# Side-chain changes at the interface of a minibinder with MntR

Target, the transcriptional regulator MntR from Coriobacteriia: MRGDTDASCYPRSRTPTKSSEDYLEAILVIRRLRGSCRNVDIAERLGRSKPSVTKALSNLAAAGLVQMSGHDVHLTEEGERAASAALERHRFFERLLVETASAEA

Starting design, an 88-residue minibinder: SRKLKRIARLLLEFVARFLGPAFPGKIGGLRRELERLIANDDYRGMMRFFRRILRRARSSDVDPEELREFEIAYRKMMRLLRRAAAAQ

The site lay mainly on a helical stretch of the target from Glu88 to Glu104. Its middle was hydrophobic, formed by Phe92, Phe93, Leu96 and Leu97, and was bordered by charged residues including Glu88, Arg89, Arg95 and Glu99. Target residues Thr15 to Glu21 formed a polar edge nearby. The binder faced this surface with helices 1 and 4.

All structures and outcomes here came from computational prediction of the interface, and none was confirmed by experiment. Each variant was made from and compared with the reference, meaning the best design up to that point, initially the starting design.

## The polar edge and the patch around target Thr100

E65D shortened binder Glu65, a helix 4 residue that rested against target Lys18. The variant scored below the reference, and its position on the target was uncertain. Aspartate keeps the negative charge, so charge alone was apparently not enough at this position.

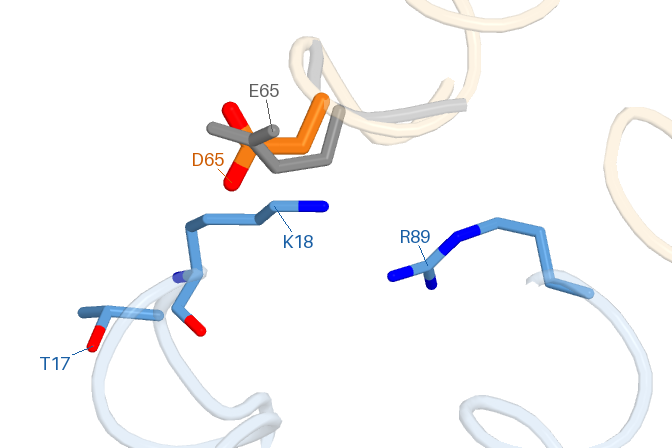
Binder change E65D, with the old side chain in gray, the new one in orange, and target Thr17, Lys18 and Arg89 in blue. Throughout, dashed lines are the polar contacts of just the one model drawn; only those that persist from model to model count as bonds in the text.

I7M and L80F were made together. Binder Ile7, in helix 1, had touched target Glu99 and Thr100, while binder Leu80, in helix 4, had covered target Thr100, Ala103 and Glu104. The pair scored far below the reference and gave no reliable complex. A longer chain and a bulky ring may have crowded target Thr100 from both helices, but neither change was tested alone.

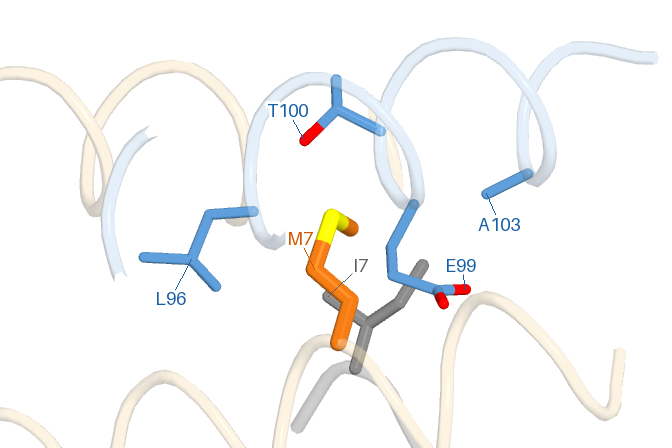
I7M beside target Leu96, Glu99, Thr100 and Ala103.

Another pair, E65Q and E69G, replaced binder Glu65 next to target Lys18 and binder Glu69, which lay against target Phe93 and formed a salt bridge with Arg89. The result fell below the reference, with no dependable placement. Glycine can supply neither the bridge nor the packing and tends to destabilize helices, a plausible cost that could not be separated from the effect of E65Q.

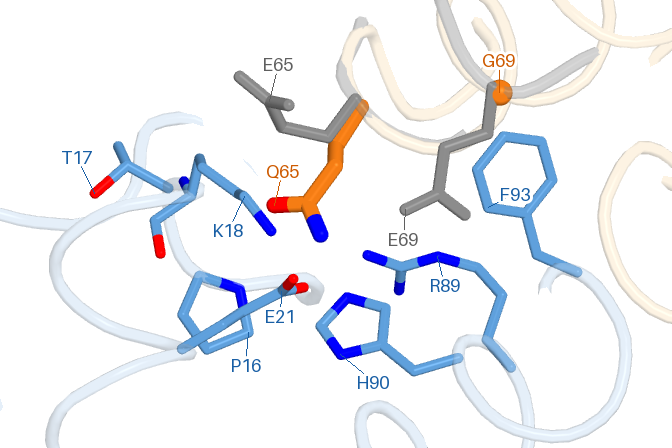
E65Q and E69G laid onto the earlier design's pose, near target Lys18, Glu21, Arg89 and Phe93.

E65Y put an aromatic ring where binder Glu65 had met target Lys18. This variant scored below the reference, and its contacts could not be established. Tyrosine may have been too bulky for this polar edge.

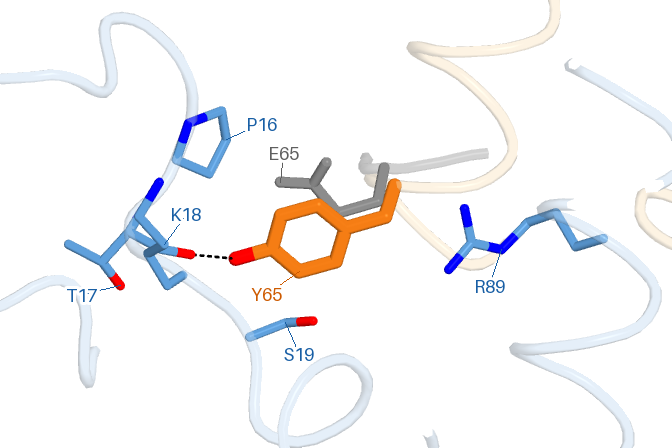
E65Y with target Pro16, Thr17, Lys18, Ser19 and Arg89.

## Charged residues beside target Phe92 and Phe93

In helix 1, E13I replaced binder Glu13, which leaned on target Phe92. It came in below the reference and left the binding geometry unresolved. Isoleucine might seem a natural partner for an aromatic ring, and the known contacts did not explain the result.

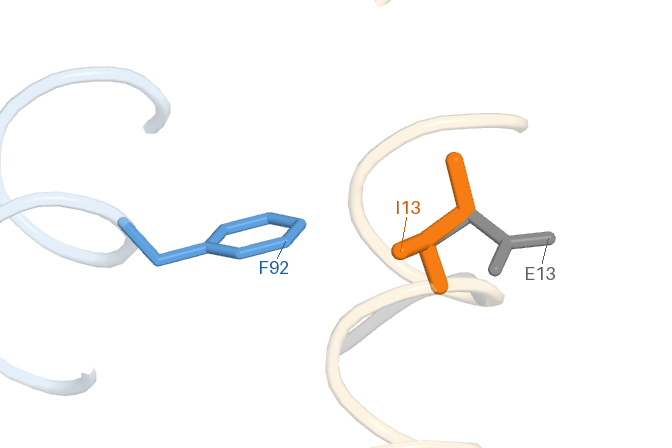
E13I laid onto the earlier design's pose, next to target Phe92.

E69Q exchanged the carboxylate of binder Glu69, the partner of target Arg89 and neighbor of Phe93, for an amide. The variant scored below the reference and could not be placed with confidence. Because glutamine has nearly the same size and shape as glutamate, the missing charge was the likeliest cause.

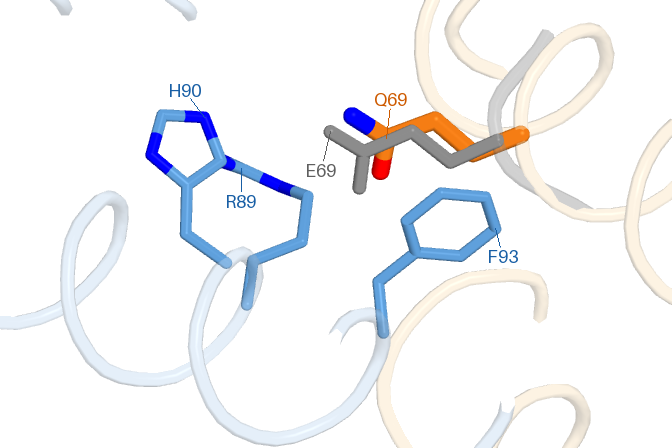
E69Q among target Arg89, His90 and Phe93.

Binder Arg17 formed a salt bridge from helix 1 to target Glu88, and R17V changed it to valine. This scored far below the reference. No trustworthy arrangement emerged, but valine has neither the reach nor the charge for that bridge, which probably accounted for much of the drop.

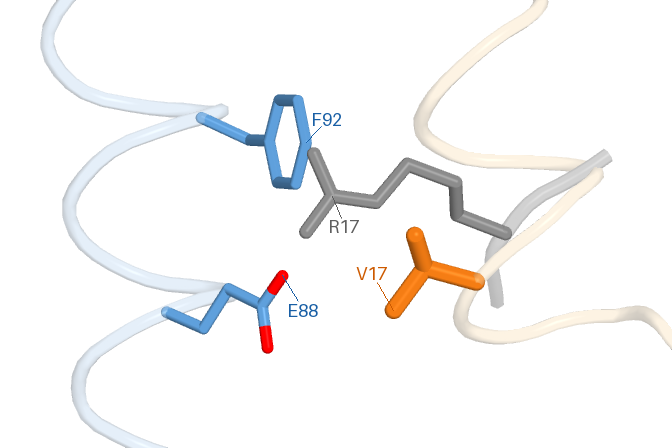
R17V opposite target Glu88 and Phe92.

E69R reversed the charge of binder Glu69 where it met target Arg89 and Phe93. The variant landed below the reference, without a well-defined complex. An attraction to target Arg89 had presumably become a repulsion between arginines.

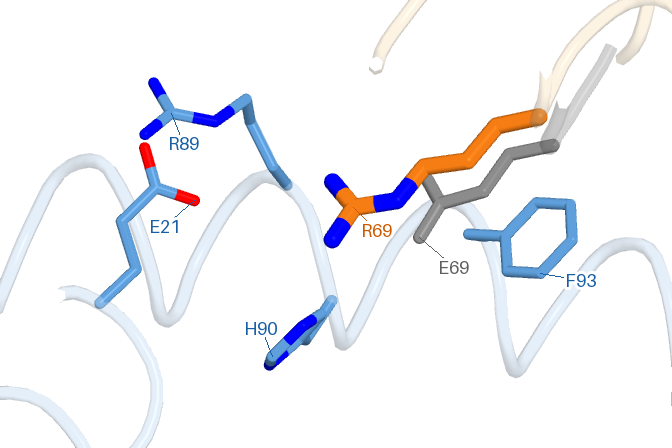
E69R with target Glu21, Arg89, His90 and Phe93.

## The hydrophobic middle and its rim

L10F and F18Y enlarged two side chains of helix 1. Binder Leu10 had lain against target Phe92 and Arg95, and binder Phe18 against target Arg89 and Phe92. Together the changes scored far below the reference, and the binder's placement was unclear. The ring at position 10 may have fitted poorly, or the hydroxyl at position 18 may have been buried without a partner.

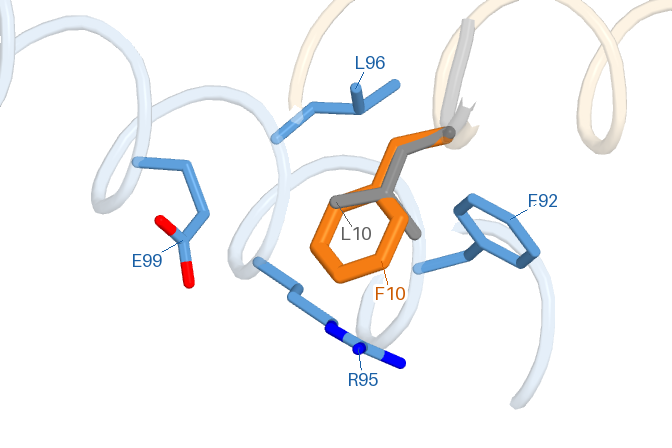
L10F from the paired variant, laid onto the earlier design's pose, with target Phe92, Arg95, Leu96 and Glu99.

L10F was also made alone, altering the contact of binder Leu10 with target Phe92 and Arg95. It scored below the reference, again with no reliable geometry. A rigid ring seemed ill suited to this space, and the steeper fall of the pair suggested that F18Y had added a cost of its own.

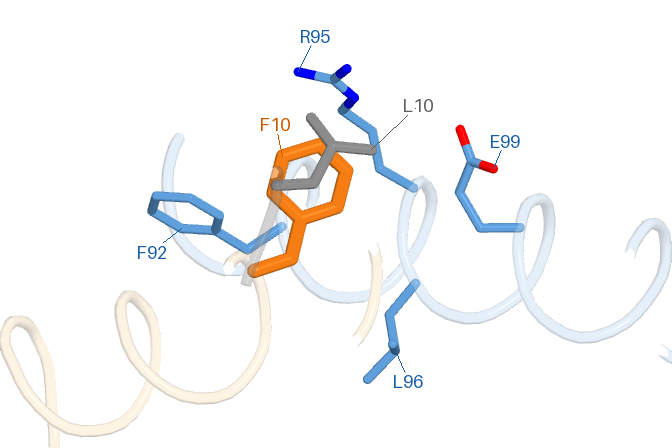
L10F alone, facing target Phe92, Arg95, Leu96 and Glu99.

In helix 4, I72W substituted tryptophan for binder Ile72, which sat against target Phe93. The score fell below that of the reference, and the new contacts remained uncertain. The broad indole ring probably needed more room than the interface offered.

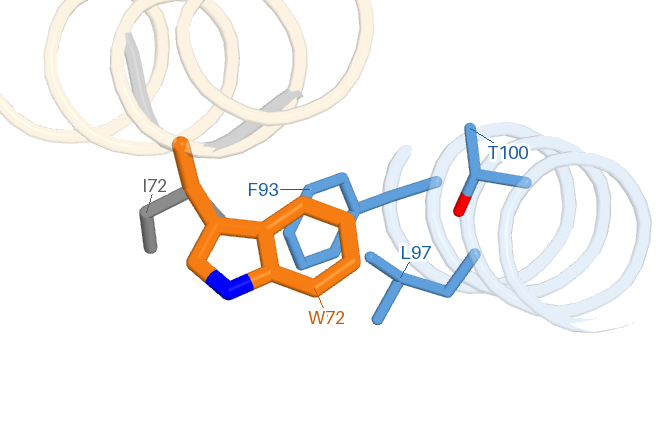
I72W laid onto the earlier design's pose, near target Phe93, Leu97 and Thr100.

F18M traded the ring of binder Phe18, in contact with target Arg89 and Phe92, for a flexible chain. The variant scored below the reference and yielded no convincing complex. Methionine is also hydrophobic, so the flat face of phenylalanine may have been what suited these neighbors.

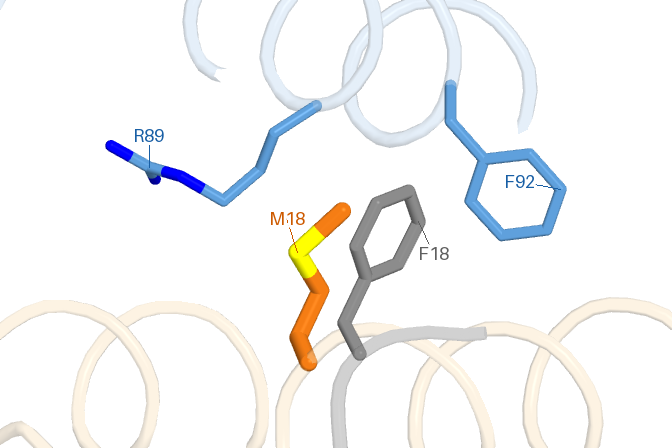
F18M beside target Arg89 and Phe92.

E69Y placed tyrosine where binder Glu69 had touched target Phe93 and paired with Arg89. It ranked below the reference, with its orientation on the target in doubt. A ring can associate with both phenylalanine and arginine, but that possibility apparently did not compensate for the salt bridge.

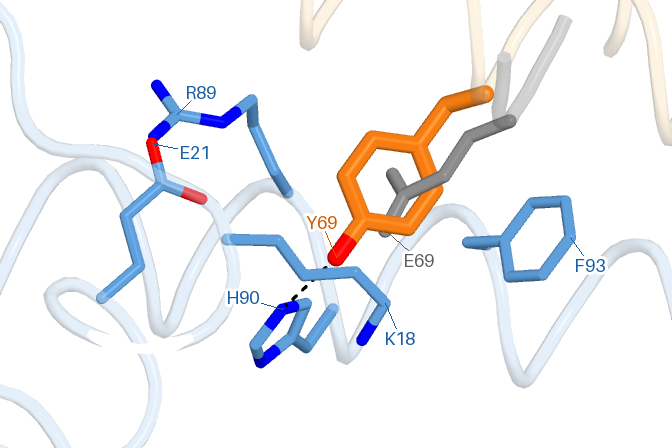
E69Y with target Lys18, Glu21, Arg89, His90 and Phe93.

L10M gave an unbranched side chain to binder position 10, where leucine had met target Phe92 and Arg95. This variant scored above the reference and took its place. Met10 kept the contact with target Arg95, left Phe92, and reached Leu96 and Glu99. Packing around target Leu96 also shifted, as binder Ala73 came into contact while Leu11 and Phe14 lost it. Methionine's length and flexibility probably let it settle into a space that leucine and phenylalanine fitted less well.

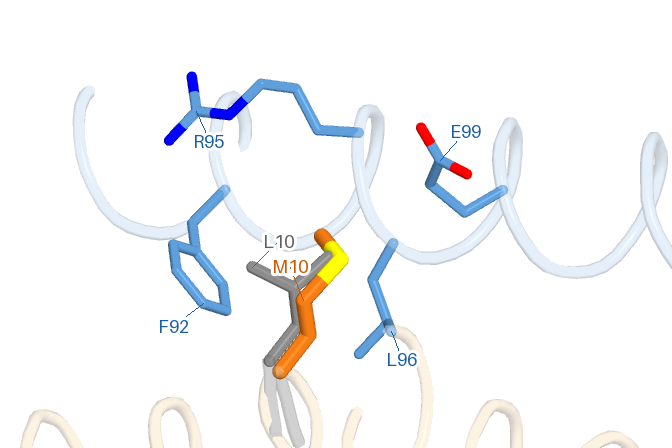
L10M among target Phe92, Arg95, Leu96 and Glu99.

## Target Arg89 and the neighboring polar edge

With Met10 in place, E65N and M77T were introduced together. Binder Glu65 had rested on target Lys18, whereas binder Met77 had made no consistent contact with the target. The pair scored above the reference, and both changes were carried forward. Asn65 formed hydrogen bonds to the backbone of target Pro16 and to Glu21, against which it also packed. Thr77 only grazed target Thr100.

A short amide can donate hydrogen bonds that aspartate and glutamate cannot, and it avoids placing negative charge near target Glu21. That made Asn65 a plausible contributor, although no variant isolated either change.

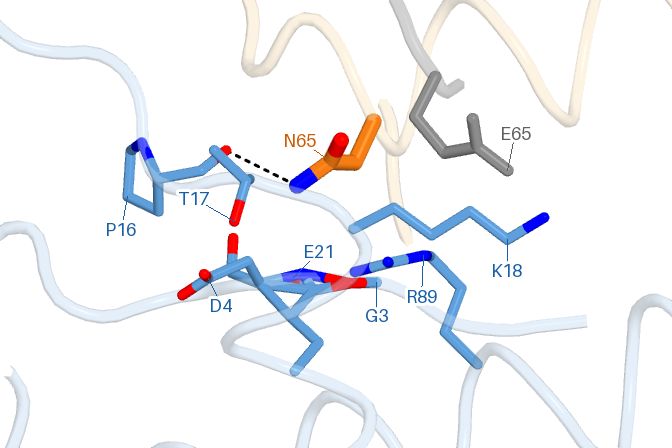
E65N with nearby target residues, including Pro16, Thr17, Lys18 and Glu21.

F18L put leucine in place of binder Phe18, which in this reference spanned target Glu88, Arg89 and Phe92. The variant scored far below the reference. Leu18 reached only Arg89. Binder Phe14 also lost its contact with target Arg89, and binder Arg17 lost its bridge to target Glu88, though it no longer sat near the like charge of target Arg95. In line with the methionine result, the ring appeared to matter, perhaps by supporting neighboring contacts as well as making its own.

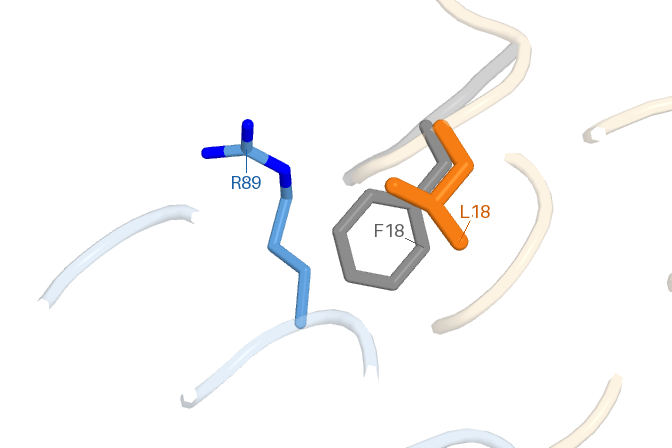
F18L next to target Arg89, with the old binder laid onto the new pose.

E69Q was tried again in the design carrying Met10, Asn65 and Thr77, where binder Glu69 still bridged to target Arg89 and touched Phe93. This time it scored far below the reference. Gln69 stayed against Phe93 and formed a hydrogen bond to Arg89, but the salt bridge was gone. So were the hydrogen bonds from binder Asn65 to target Pro16 and Glu21, and the contact of binder Phe18 with target Glu88. The charge pair seemed to hold this region in register in a way that a neutral hydrogen bond did not.

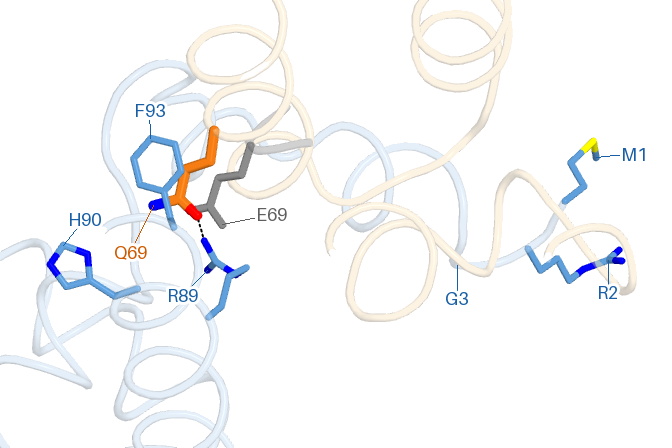
E69Q with surrounding target residues, including Arg89, His90 and Phe93.

E66I replaced binder Glu66, which lay against target Arg89 but no longer formed the salt bridge seen in the starting design. Scoring above the reference, this variant became the new one. Ile66 also packed against target Arg89. Elsewhere, binder Arg17 gained a contact with target Phe92, and binder Arg68 came near the like charge of target Lys18. With binder Glu69 already supplying a counter-charge, a hydrophobic neighbor may have better suited the aliphatic part of Arg89.

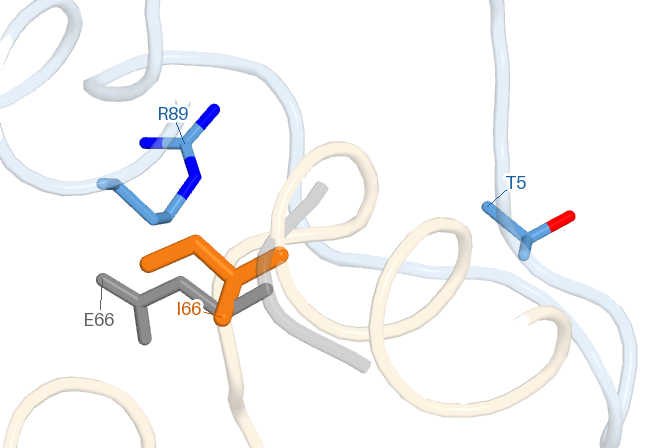
E66I with target Thr5 and Arg89.

P64L changed binder Pro64, which stood at the start of helix 4 and only brushed target Thr15. The variant scored about level with the reference, and proline was retained. Leu64 found no lasting contact with the target, and binder Arg68 was no longer close to target Lys18. The position was probably too peripheral for this change to matter much.

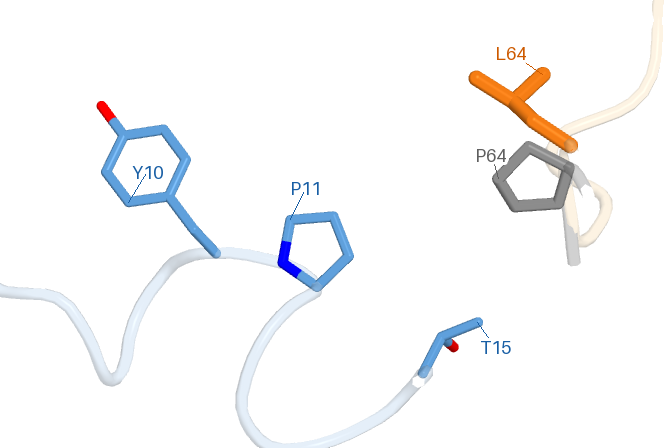
P64L near target Tyr10, Pro11 and Thr15.

## The interface as a whole

The best design carried L10M, E65N, E66I and M77T. It scored far above the starting design, and its interface was predicted with confidence.

Final sequence: SRKLKRIARMLLEFVARFLGPAFPGKIGGLRRELERLIANDDYRGMMRFFRRILRRARSSDVDPNILREFEIAYRKTMRLLRRAAAAQ

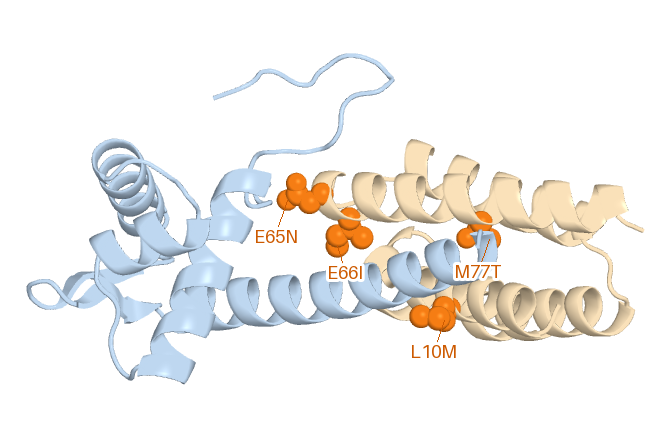
The final complex, with the target in pale blue, the binder in pale orange, and side chains that differ from the start as orange spheres.

On binder helix 1, the predictions favored flexible methionine at position 10, reaching target Leu96, and phenylalanine at 18, spanning target Glu88, Arg89 and Phe92. They also favored keeping Arg17 opposite target Glu88 and Glu13 beside target Phe92.

On helix 4, the most consistent preference was for glutamate at 69, paired with target Arg89, while nearby position 66 did better with hydrophobic isoleucine. Asparagine at 65, favored together with Thr77, offered a short amide that in the final model bonded to the backbone of target Pro16 and Lys18. Medium-sized aliphatic side chains remained at binder position 72, against target Phe93, and at 7 and 80, around target Thr100, although the latter two were only varied together.

The predictions argued against new aromatic rings at binder positions 10, 65, 69 and 72, against replacing the ring at 18 with an aliphatic chain, and against removing the charge at 17 or 69. Overall, they favored closely fitted hydrophobic side chains over the middle of the site, with complementary charges facing target Glu88 and Arg89.